Interviewer: A phenylalanine sits on a strand in the middle of this site, with the binder's loops gathered around it. The target is a PD-(D/E)XK endonuclease-like domain-containing protein from a Gammaproteobacteria bacterium.

Its sequence: MRSVVIDRCFVDEAGTRWVIDYKTSRHEGGSLESFLEQEMQRYQGQLAGYVALGRALGPQPVRAALYFPLLGAFRELS

The starting nanobody, numbered sequentially along its chain: QVQLQESGGGLVQPGGSLRLSCAASGTTVSTNAMGWYRQAPGKERELVASIFPGVFIDYAESVEGRFTISRDNVKNTLYLQMNSLKPEDTAMYYCRDLQTFSWGQGTQVTVSS

This is the structural model for those sequences.
Amino acid sequence: MRSVVIDRCFVDEAGTRWVIDYKTSRHEGGSLESFLEQEMQRYQGQLAGYVALGRALGPQPVRAALYFPLLGAFRELS
Amino acid sequence: QVQLQESGGGLVQPGGSLRLSCAASGTTVSTNAMGWYRQAPGKERELVASIFPGVFIDYAESVEGRFTISRDNVKNTLYLQMNSLKPEDTAMYYCRDLQTFSWGQGTQVTVSS
């Protein structure tokens, strides 16, 4: 979808496949923690789908996260 | 409780180098997404560099090729090597844990002839 493009997909030295989605959102009020929680829930299904697909196609463990450079925040999907 | 302490700032001439350190406690630098941000007087805080789990690194366009972020897992310390410094790099530099949102107190870098 429009602002939900997988920006980085790579396999690290330990053999873990990372899927990291960059978000350019700015936060102009309210709790940063509440905003991030809402964003994680909003995108959780999409990123979990990529994790499940990666696991079905290969043996590497897969981890996914959202990264917000303008907010200075990184949230890994559990 | 996460605590981050920056050091290594100072006054340096254009073209010079500095290495910033961020000693961390209450968090593990090797497993958390970590970053350096900076704020010049009258400007908004901006990303300088970040390092993710799995050693993926993101640099601001203005510092790419001149600055290098790294970490020492044994000392639980984040570093920023700053080479070819310019007056535009003058700012307070802050260490940040991108997962706990903790900030350090900052260390001043001043690039002036």

How do they meet?

Designer: Every structure and binding verdict here is computed, not measured. That phenylalanine is the target's Phe74, touched by the binder's Ala33, Phe52, Pro53 and Gln99. The binder's CDR2 loop covers an aromatic-rich sheet, while CDR3 follows the target's backbone from Leu71 to Phe74 and reaches a helix.

Interviewer: The first round edits CDR3: glycine in place of Arg96, asparagine in place of Leu98 and histidine in place of Phe101. Is this a poorer binder than the starting design?

Designer: Yes, far poorer by prediction, with no reliable docking. Arg96 originally hydrogen-bonds to the target's Leu71 and Gly72 backbone, Leu98 rests on Gly72 and Ala73, and Phe101 on Leu32, Leu36 and Ala73. Removing so much together probably unseats the loop.

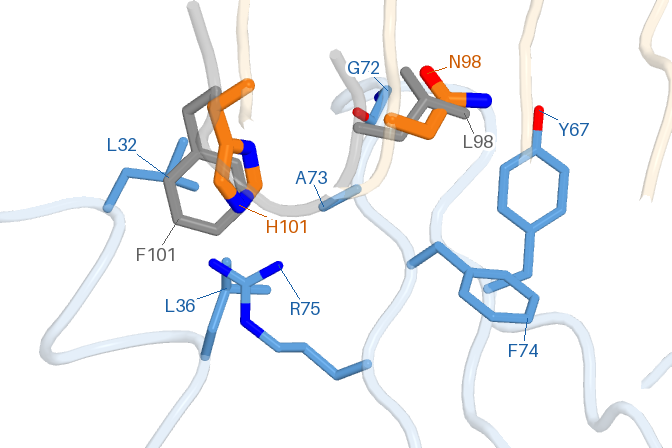
Asparagine in place of Leu98 and histidine in place of Phe101 near the target's Leu32, Leu36 and Phe74, with old side chains gray, new ones orange and target residues blue. Each close-up shows one of several predicted models, with close polar atoms joined by dashes; a bond that most other predictions lack is treated as absent in the text.

Interviewer: How does lysine in place of Arg96 change binding?

Designer: It boosts predicted binding, giving the best design so far. Lysine keeps the hydrogen bond to the target's Gly72 but drops the one to Leu71. Elsewhere, the binder's Asp58 and Leu98 gain hydrogen bonds to the target's Tyr22 and Arg75, so the benefit may be indirect.

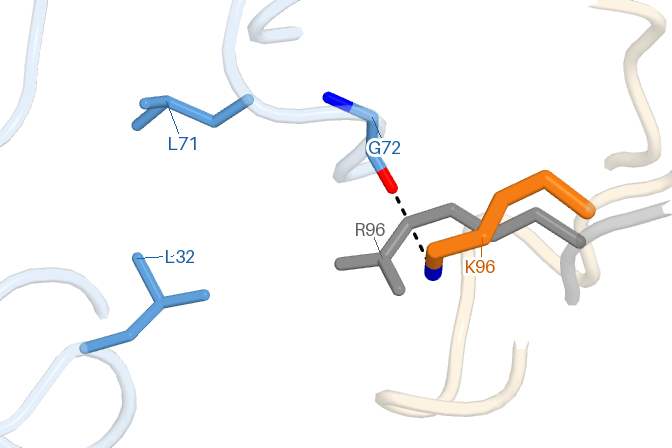
Lysine in place of Arg96, by the target's Leu71 and Gly72.

Interviewer: How would you categorise leucine in place of each of Ala33, Phe56 and Phe101?

Designer: Strongly affinity-reducing in the model, which finds no convincing complex. Ala33, in CDR1, lies against the target's Phe74, Phe56 covers Arg8 and Phe10, and Phe101 meets the helix. Crowding or lost aromatic surface could be responsible.

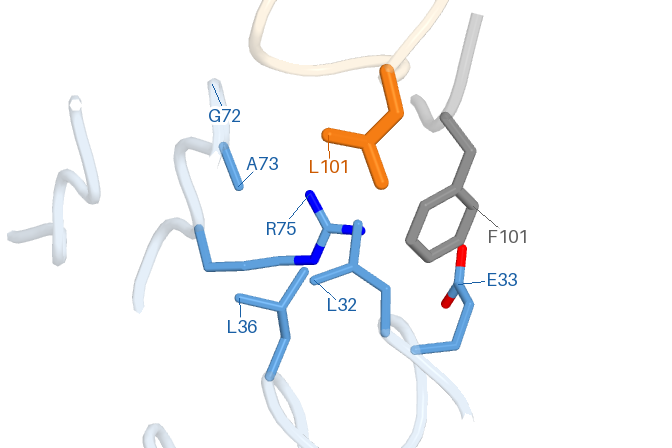
Leucine in place of Phe101, by the target's Leu32, Glu33 and Leu36.

Interviewer: Does glutamate in place of Asp97 make a poorer binder than the best design so far?

Designer: Yes, it is predicted to be poorer. Neither side chain steadily touches the target, and the binder's Gln99 even gains a backbone hydrogen bond to the target's Arg75. The contacts don't explain this loss.

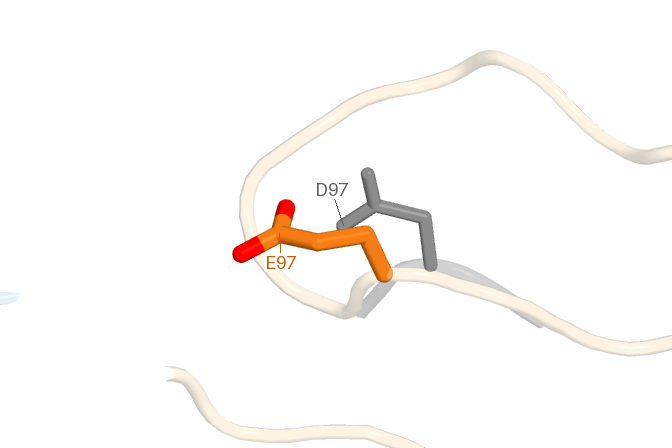
Glutamate in place of Asp97, with no target residue near enough to draw.

Interviewer: What do asparagine in place of Gln99 and leucine in place of Phe101 do?

Designer: They raise predicted affinity, and both carry forward. Position 99 trades packing on the target's Phe74 for a backbone hydrogen bond to Arg75. Leucine keeps the greasy contact with Leu32 and Leu36, and touches Ala73 instead of Glu33. The binder's Asp58 also switches its hydrogen bond from the target's Tyr22 to Tyr67. Neither edit can take sole credit.

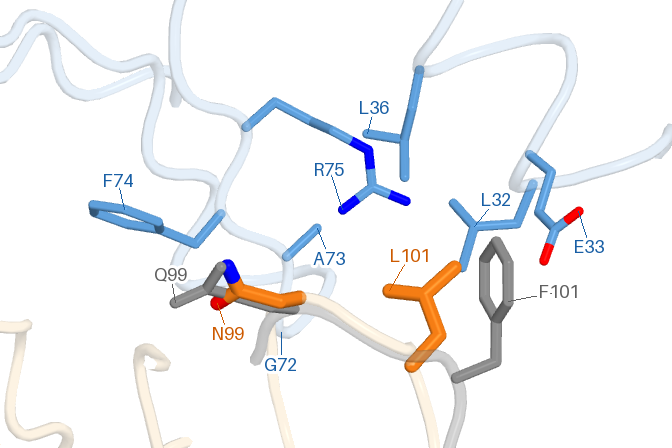
Asparagine in place of Gln99 and leucine in place of Phe101, by the target's Leu32, Leu36 and Arg75.

Interviewer: Where do you class tyrosine in place of Phe52, isoleucine in place of Phe56 and phenylalanine in place of Leu98?

Designer: As sharply lowering computed affinity. Tyr52 hydrogen-bonds to the target's Tyr67 but leaves Ile20 and Phe74, while Ile56 retains only Arg8, losing Phe10 and Tyr22. Phe98 keeps leucine's contacts, yet the binder's framework Tyr37 lets go of the target's Pro69 and Gly72. The added bond apparently cannot repay those losses.

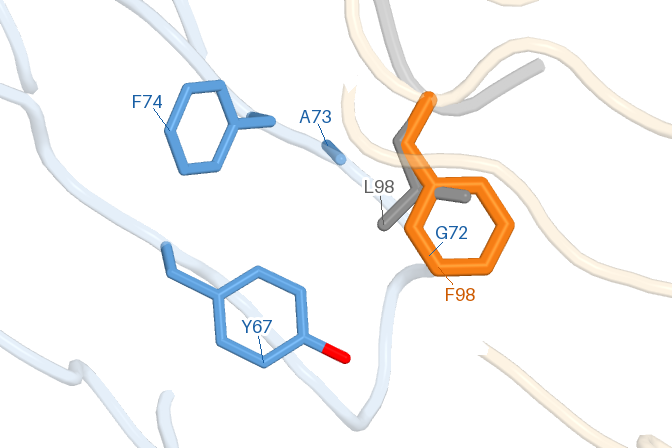
Phenylalanine in place of Leu98, by the target's Tyr67, Ala73 and Phe74.

Interviewer: With serine in place of Ala33 and proline in place of Phe52, is binding weaker?

Designer: Yes, the prediction is weaker. Serine still touches the target's Phe74, but proline reaches only Tyr67, where the phenyl ring also spanned Ile20 and Phe74. That suggests this hydrophobic patch needs a large side chain.

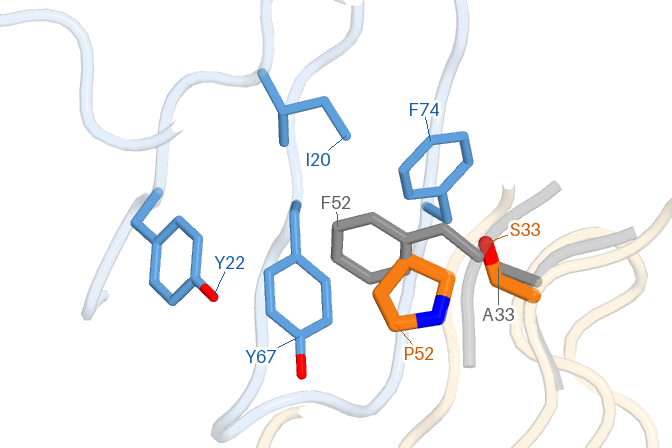
Serine in place of Ala33 and proline in place of Phe52, by the target's Ile20, Tyr67 and Phe74.

Interviewer: Briefly, what is the effect of arginine in place of Leu98?

Designer: It severely erodes predicted binding, leaving no dependable pose. Leucine nestles against the target's Tyr67, Gly72 and Ala73 while its backbone pairs with Phe74. A long, charged side chain probably cannot fit that snug, nonpolar spot.

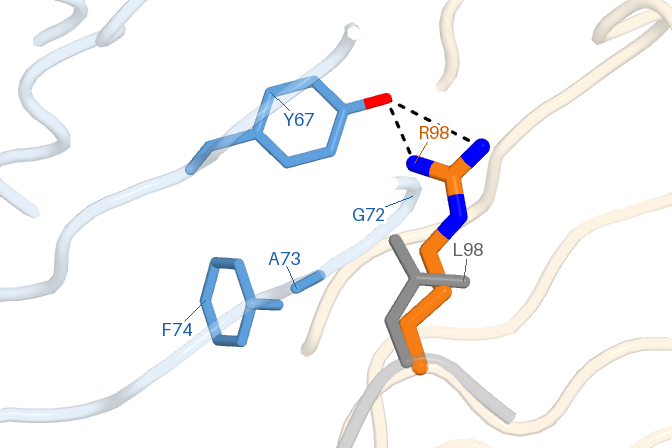
Arginine in place of Leu98, by the target's Tyr67, Gly72 and Phe74.

Interviewer: Categorise tyrosine in place of both Pro53 and Asp58, with glutamine in place of Lys96.

Designer: Heavily affinity-reducing, as modelled, and the placement is uncertain. These edits disturb Pro53 on the target's Trp18 and Phe74, Asp58's hydrogen bond to Tyr67, and Lys96's hold on the Leu71 and Gly72 backbone. Added bulk or lost charge might each matter.

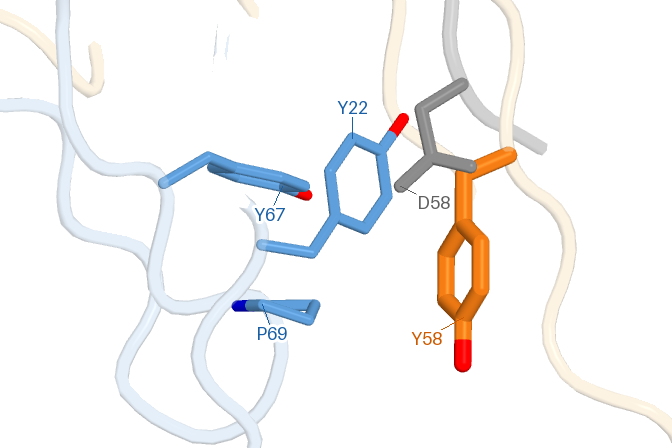
Tyrosine in place of Asp58, by the target's Tyr22, Tyr67 and Pro69.

Interviewer: Do alanine in place of Ser50, glutamate in place of Asp58 and alanine in place of Leu98 weaken binding?

Designer: Yes, greatly, according to the prediction. Glu58 finds a salt bridge with the target's Arg8 and a hydrogen bond to Tyr22, but all three positions largely abandon Tyr67, which Ser50 and Asp58 had hydrogen-bonded. Engaging that tyrosine seems worth more than the new charge pair.

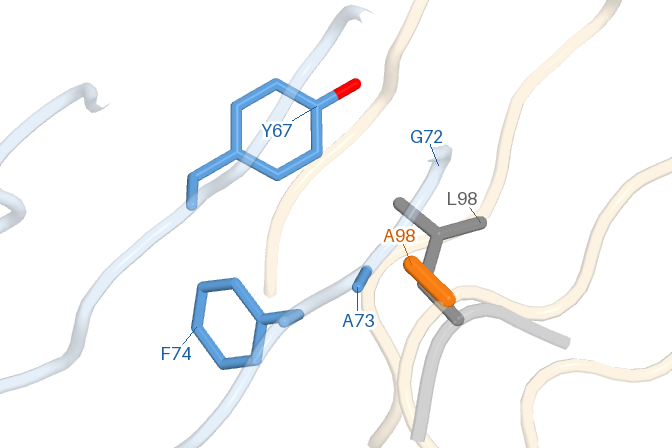
Alanine in place of Leu98, by the target's Tyr67, Ala73 and Phe74.

Interviewer: How does binding respond to leucine in place of Pro53 and serine in place of Leu101?

Designer: It is expected to fall steeply. Leu53 keeps the target's Trp18 but swaps Phe74 for Phe10. Ser101 hydrogen-bonds to Arg75 and vacates Leu32, Leu36 and Ala73, probably leaving that hydrophobic patch uncovered.

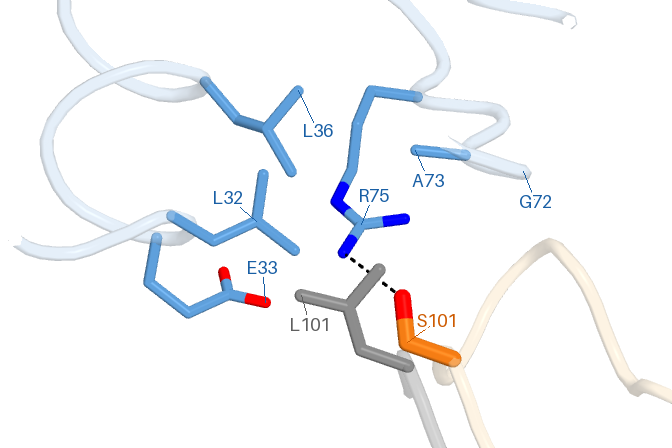
Serine in place of Leu101, by the target's Leu32, Leu36 and Arg75.

Interviewer: Which category fits asparagine in place of Ala33, with aspartate in place of both Phe56 and Leu98?

Designer: Affinity-reducing by a wide predicted margin, without a credible docked structure. The old side chains cover the target's Phe74, Phe10 and Tyr67, among others. Polar groups are costly to strip of water and likely gain little against those rings.

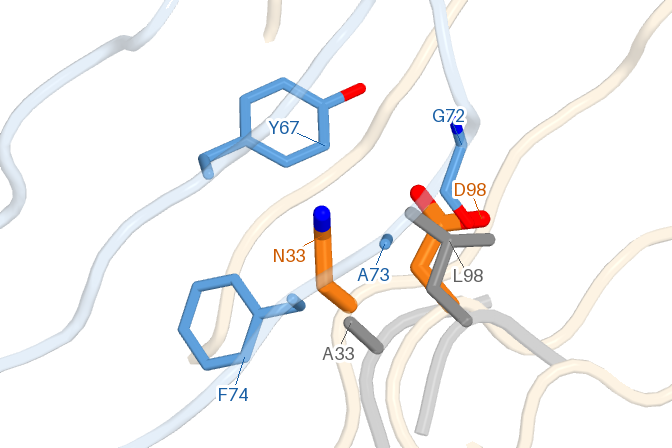
Asparagine in place of Ala33 and aspartate in place of Leu98, by the target's Tyr67 and Phe74.

Interviewer: Take leucine in place of Ala33, valine in place of Pro53 and aspartate in place of Leu98. A poorer binder?

Designer: Yes, poorer in the model. Leu33 adds contact with the target's Tyr67, but Asp98 loses it, though its backbone still pairs with Phe74. Val53 shifts from Trp18 and Phe74 to Phe10 and Asp12, and the binder's Tyr37 loses its backbone partners. Evidently neither Leu33 nor Asp98 necessarily prevents docking.

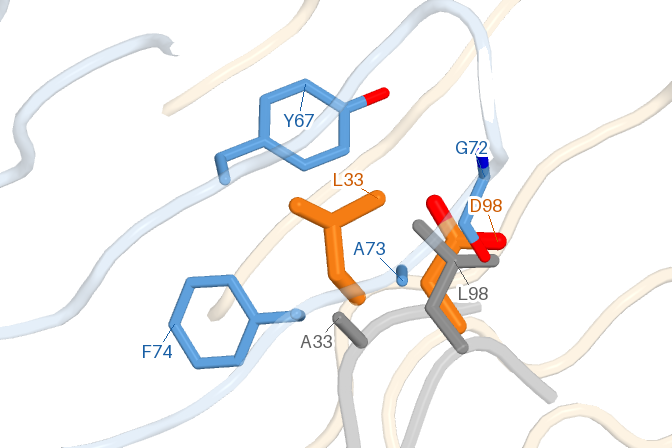
Leucine in place of Ala33 and aspartate in place of Leu98, by the target's Tyr67 and Phe74.

Interviewer: What happens with aspartate in place of Ser50 and tyrosine in place of Phe52?

Designer: Predicted binding drops drastically, and no pose is trustworthy. Both original residues press on the target's Tyr67, serine also making a hydrogen bond. A charge and an extra hydroxyl may overcrowd that space.

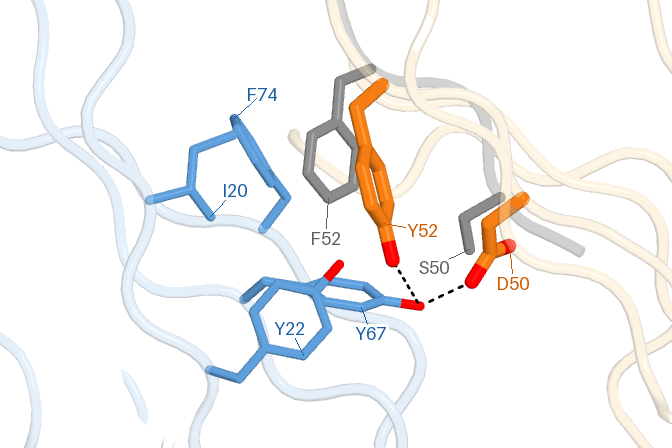
Aspartate in place of Ser50 and tyrosine in place of Phe52, by the target's Ile20, Tyr67 and Phe74.

Interviewer: Classify glutamate in place of Phe56, threonine in place of Asn99 and phenylalanine in place of Leu101.

Designer: Strongly affinity-reducing by computation, with no settled complex. Phe101 docked in earlier designs, so suspicion falls on losing Phe56's ring over the target's Arg8, Phe10 and Tyr22, or disturbing Asn99's backbone bond to Arg75.

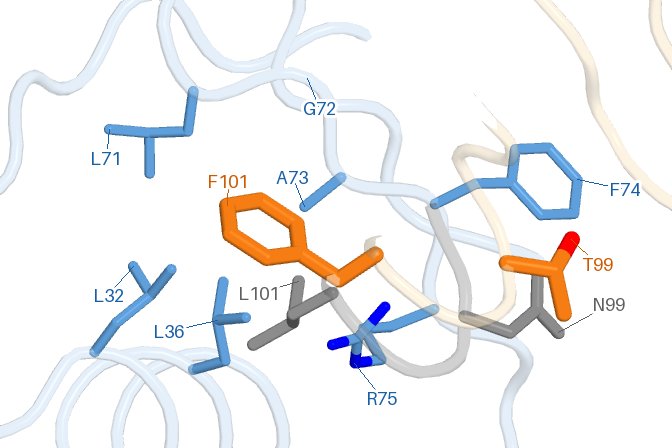
Threonine in place of Asn99 and phenylalanine in place of Leu101, by the target's Leu32, Leu36 and Arg75.

Interviewer: Is binding poorer with glycine in place of Val55, proline in place of Ile57 and arginine in place of Lys96?

Designer: No, it is predicted to be far better, and this becomes the best design so far. Arginine makes the same contacts with the target's Leu71 and Gly72 that lysine does by now, and positions 55 and 57 have no steady target contact before or after. Glycine and proline might favor a useful CDR2 shape, but contacts alone don't explain the gain, and no edit is isolated.

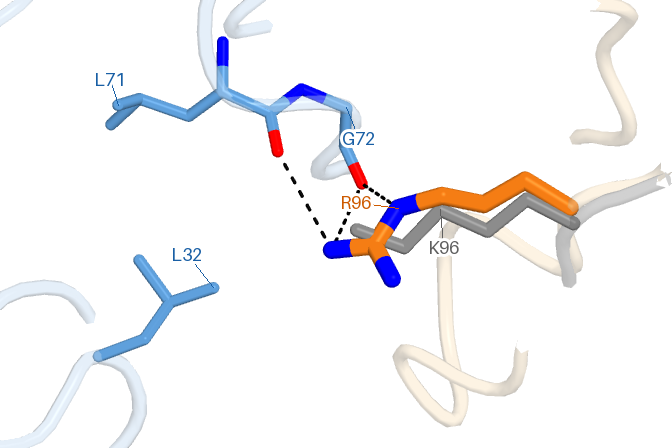
Arginine in place of Lys96, by the target's Leu71 and Gly72.

Interviewer: How does lysine in place of Leu101 affect binding?

Designer: It erodes predicted binding. Lysine still touches the target's Leu32 and Leu36 and forms a salt bridge with Glu33, but loses Ala73. The binder's Asp58 also leaves the target's Tyr67 for Arg8 and Tyr22. Exposed salt bridges probably repay that poorly.

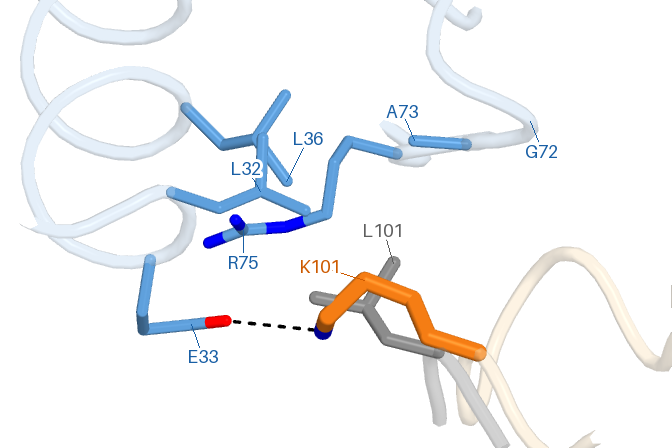
Lysine in place of Leu101, by the target's Leu32, Glu33 and Leu36.

Interviewer: Which design comes out best overall?

Designer: The one carrying Gly55, Pro57, Asn99 and Leu101, with Arg96 restored. It has a confidently modelled interface and is predicted to bind far better than the start.

Its sequence: QVQLQESGGGLVQPGGSLRLSCAASGTTVSTNAMGWYRQAPGKERELVASIFPGGFPDYAESVEGRFTISRDNVKNTLYLQMNSLKPEDTAMYYCRDLNTLSWGQGTQVTVSS

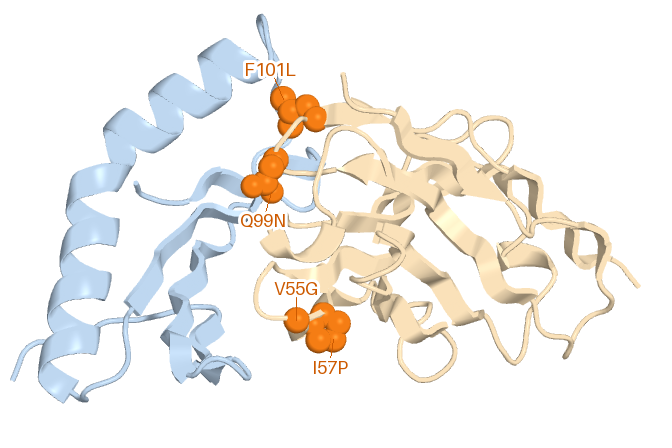
The final complex, target pale blue and binder pale orange, with side chains that differ from the start as orange spheres.

Interviewer: So what does this target want from a binder?

Designer: The predictions favor nonpolar cover for its sheet: the binder's Phe52 and Phe56 over the target's aromatic patch, Pro53 against Trp18, and a small Ala33 beside Phe74. Ser50 and Asp58 supply short hydrogen-bonding partners for the target's Tyr67. The target's backbone from Pro69 to Arg75 is held by the binder's Tyr37, a basic residue at 96, and the main chain of Leu98 and Asn99. Leucine suits positions 98 and 101, and glycine and proline at 55 and 57 are worth keeping.

The predictions argue against charge at 98 or 101, against shrinking the CDR2 rings, and against trading packing or Tyr67 contacts for salt bridges, though much of that evidence comes from combined edits.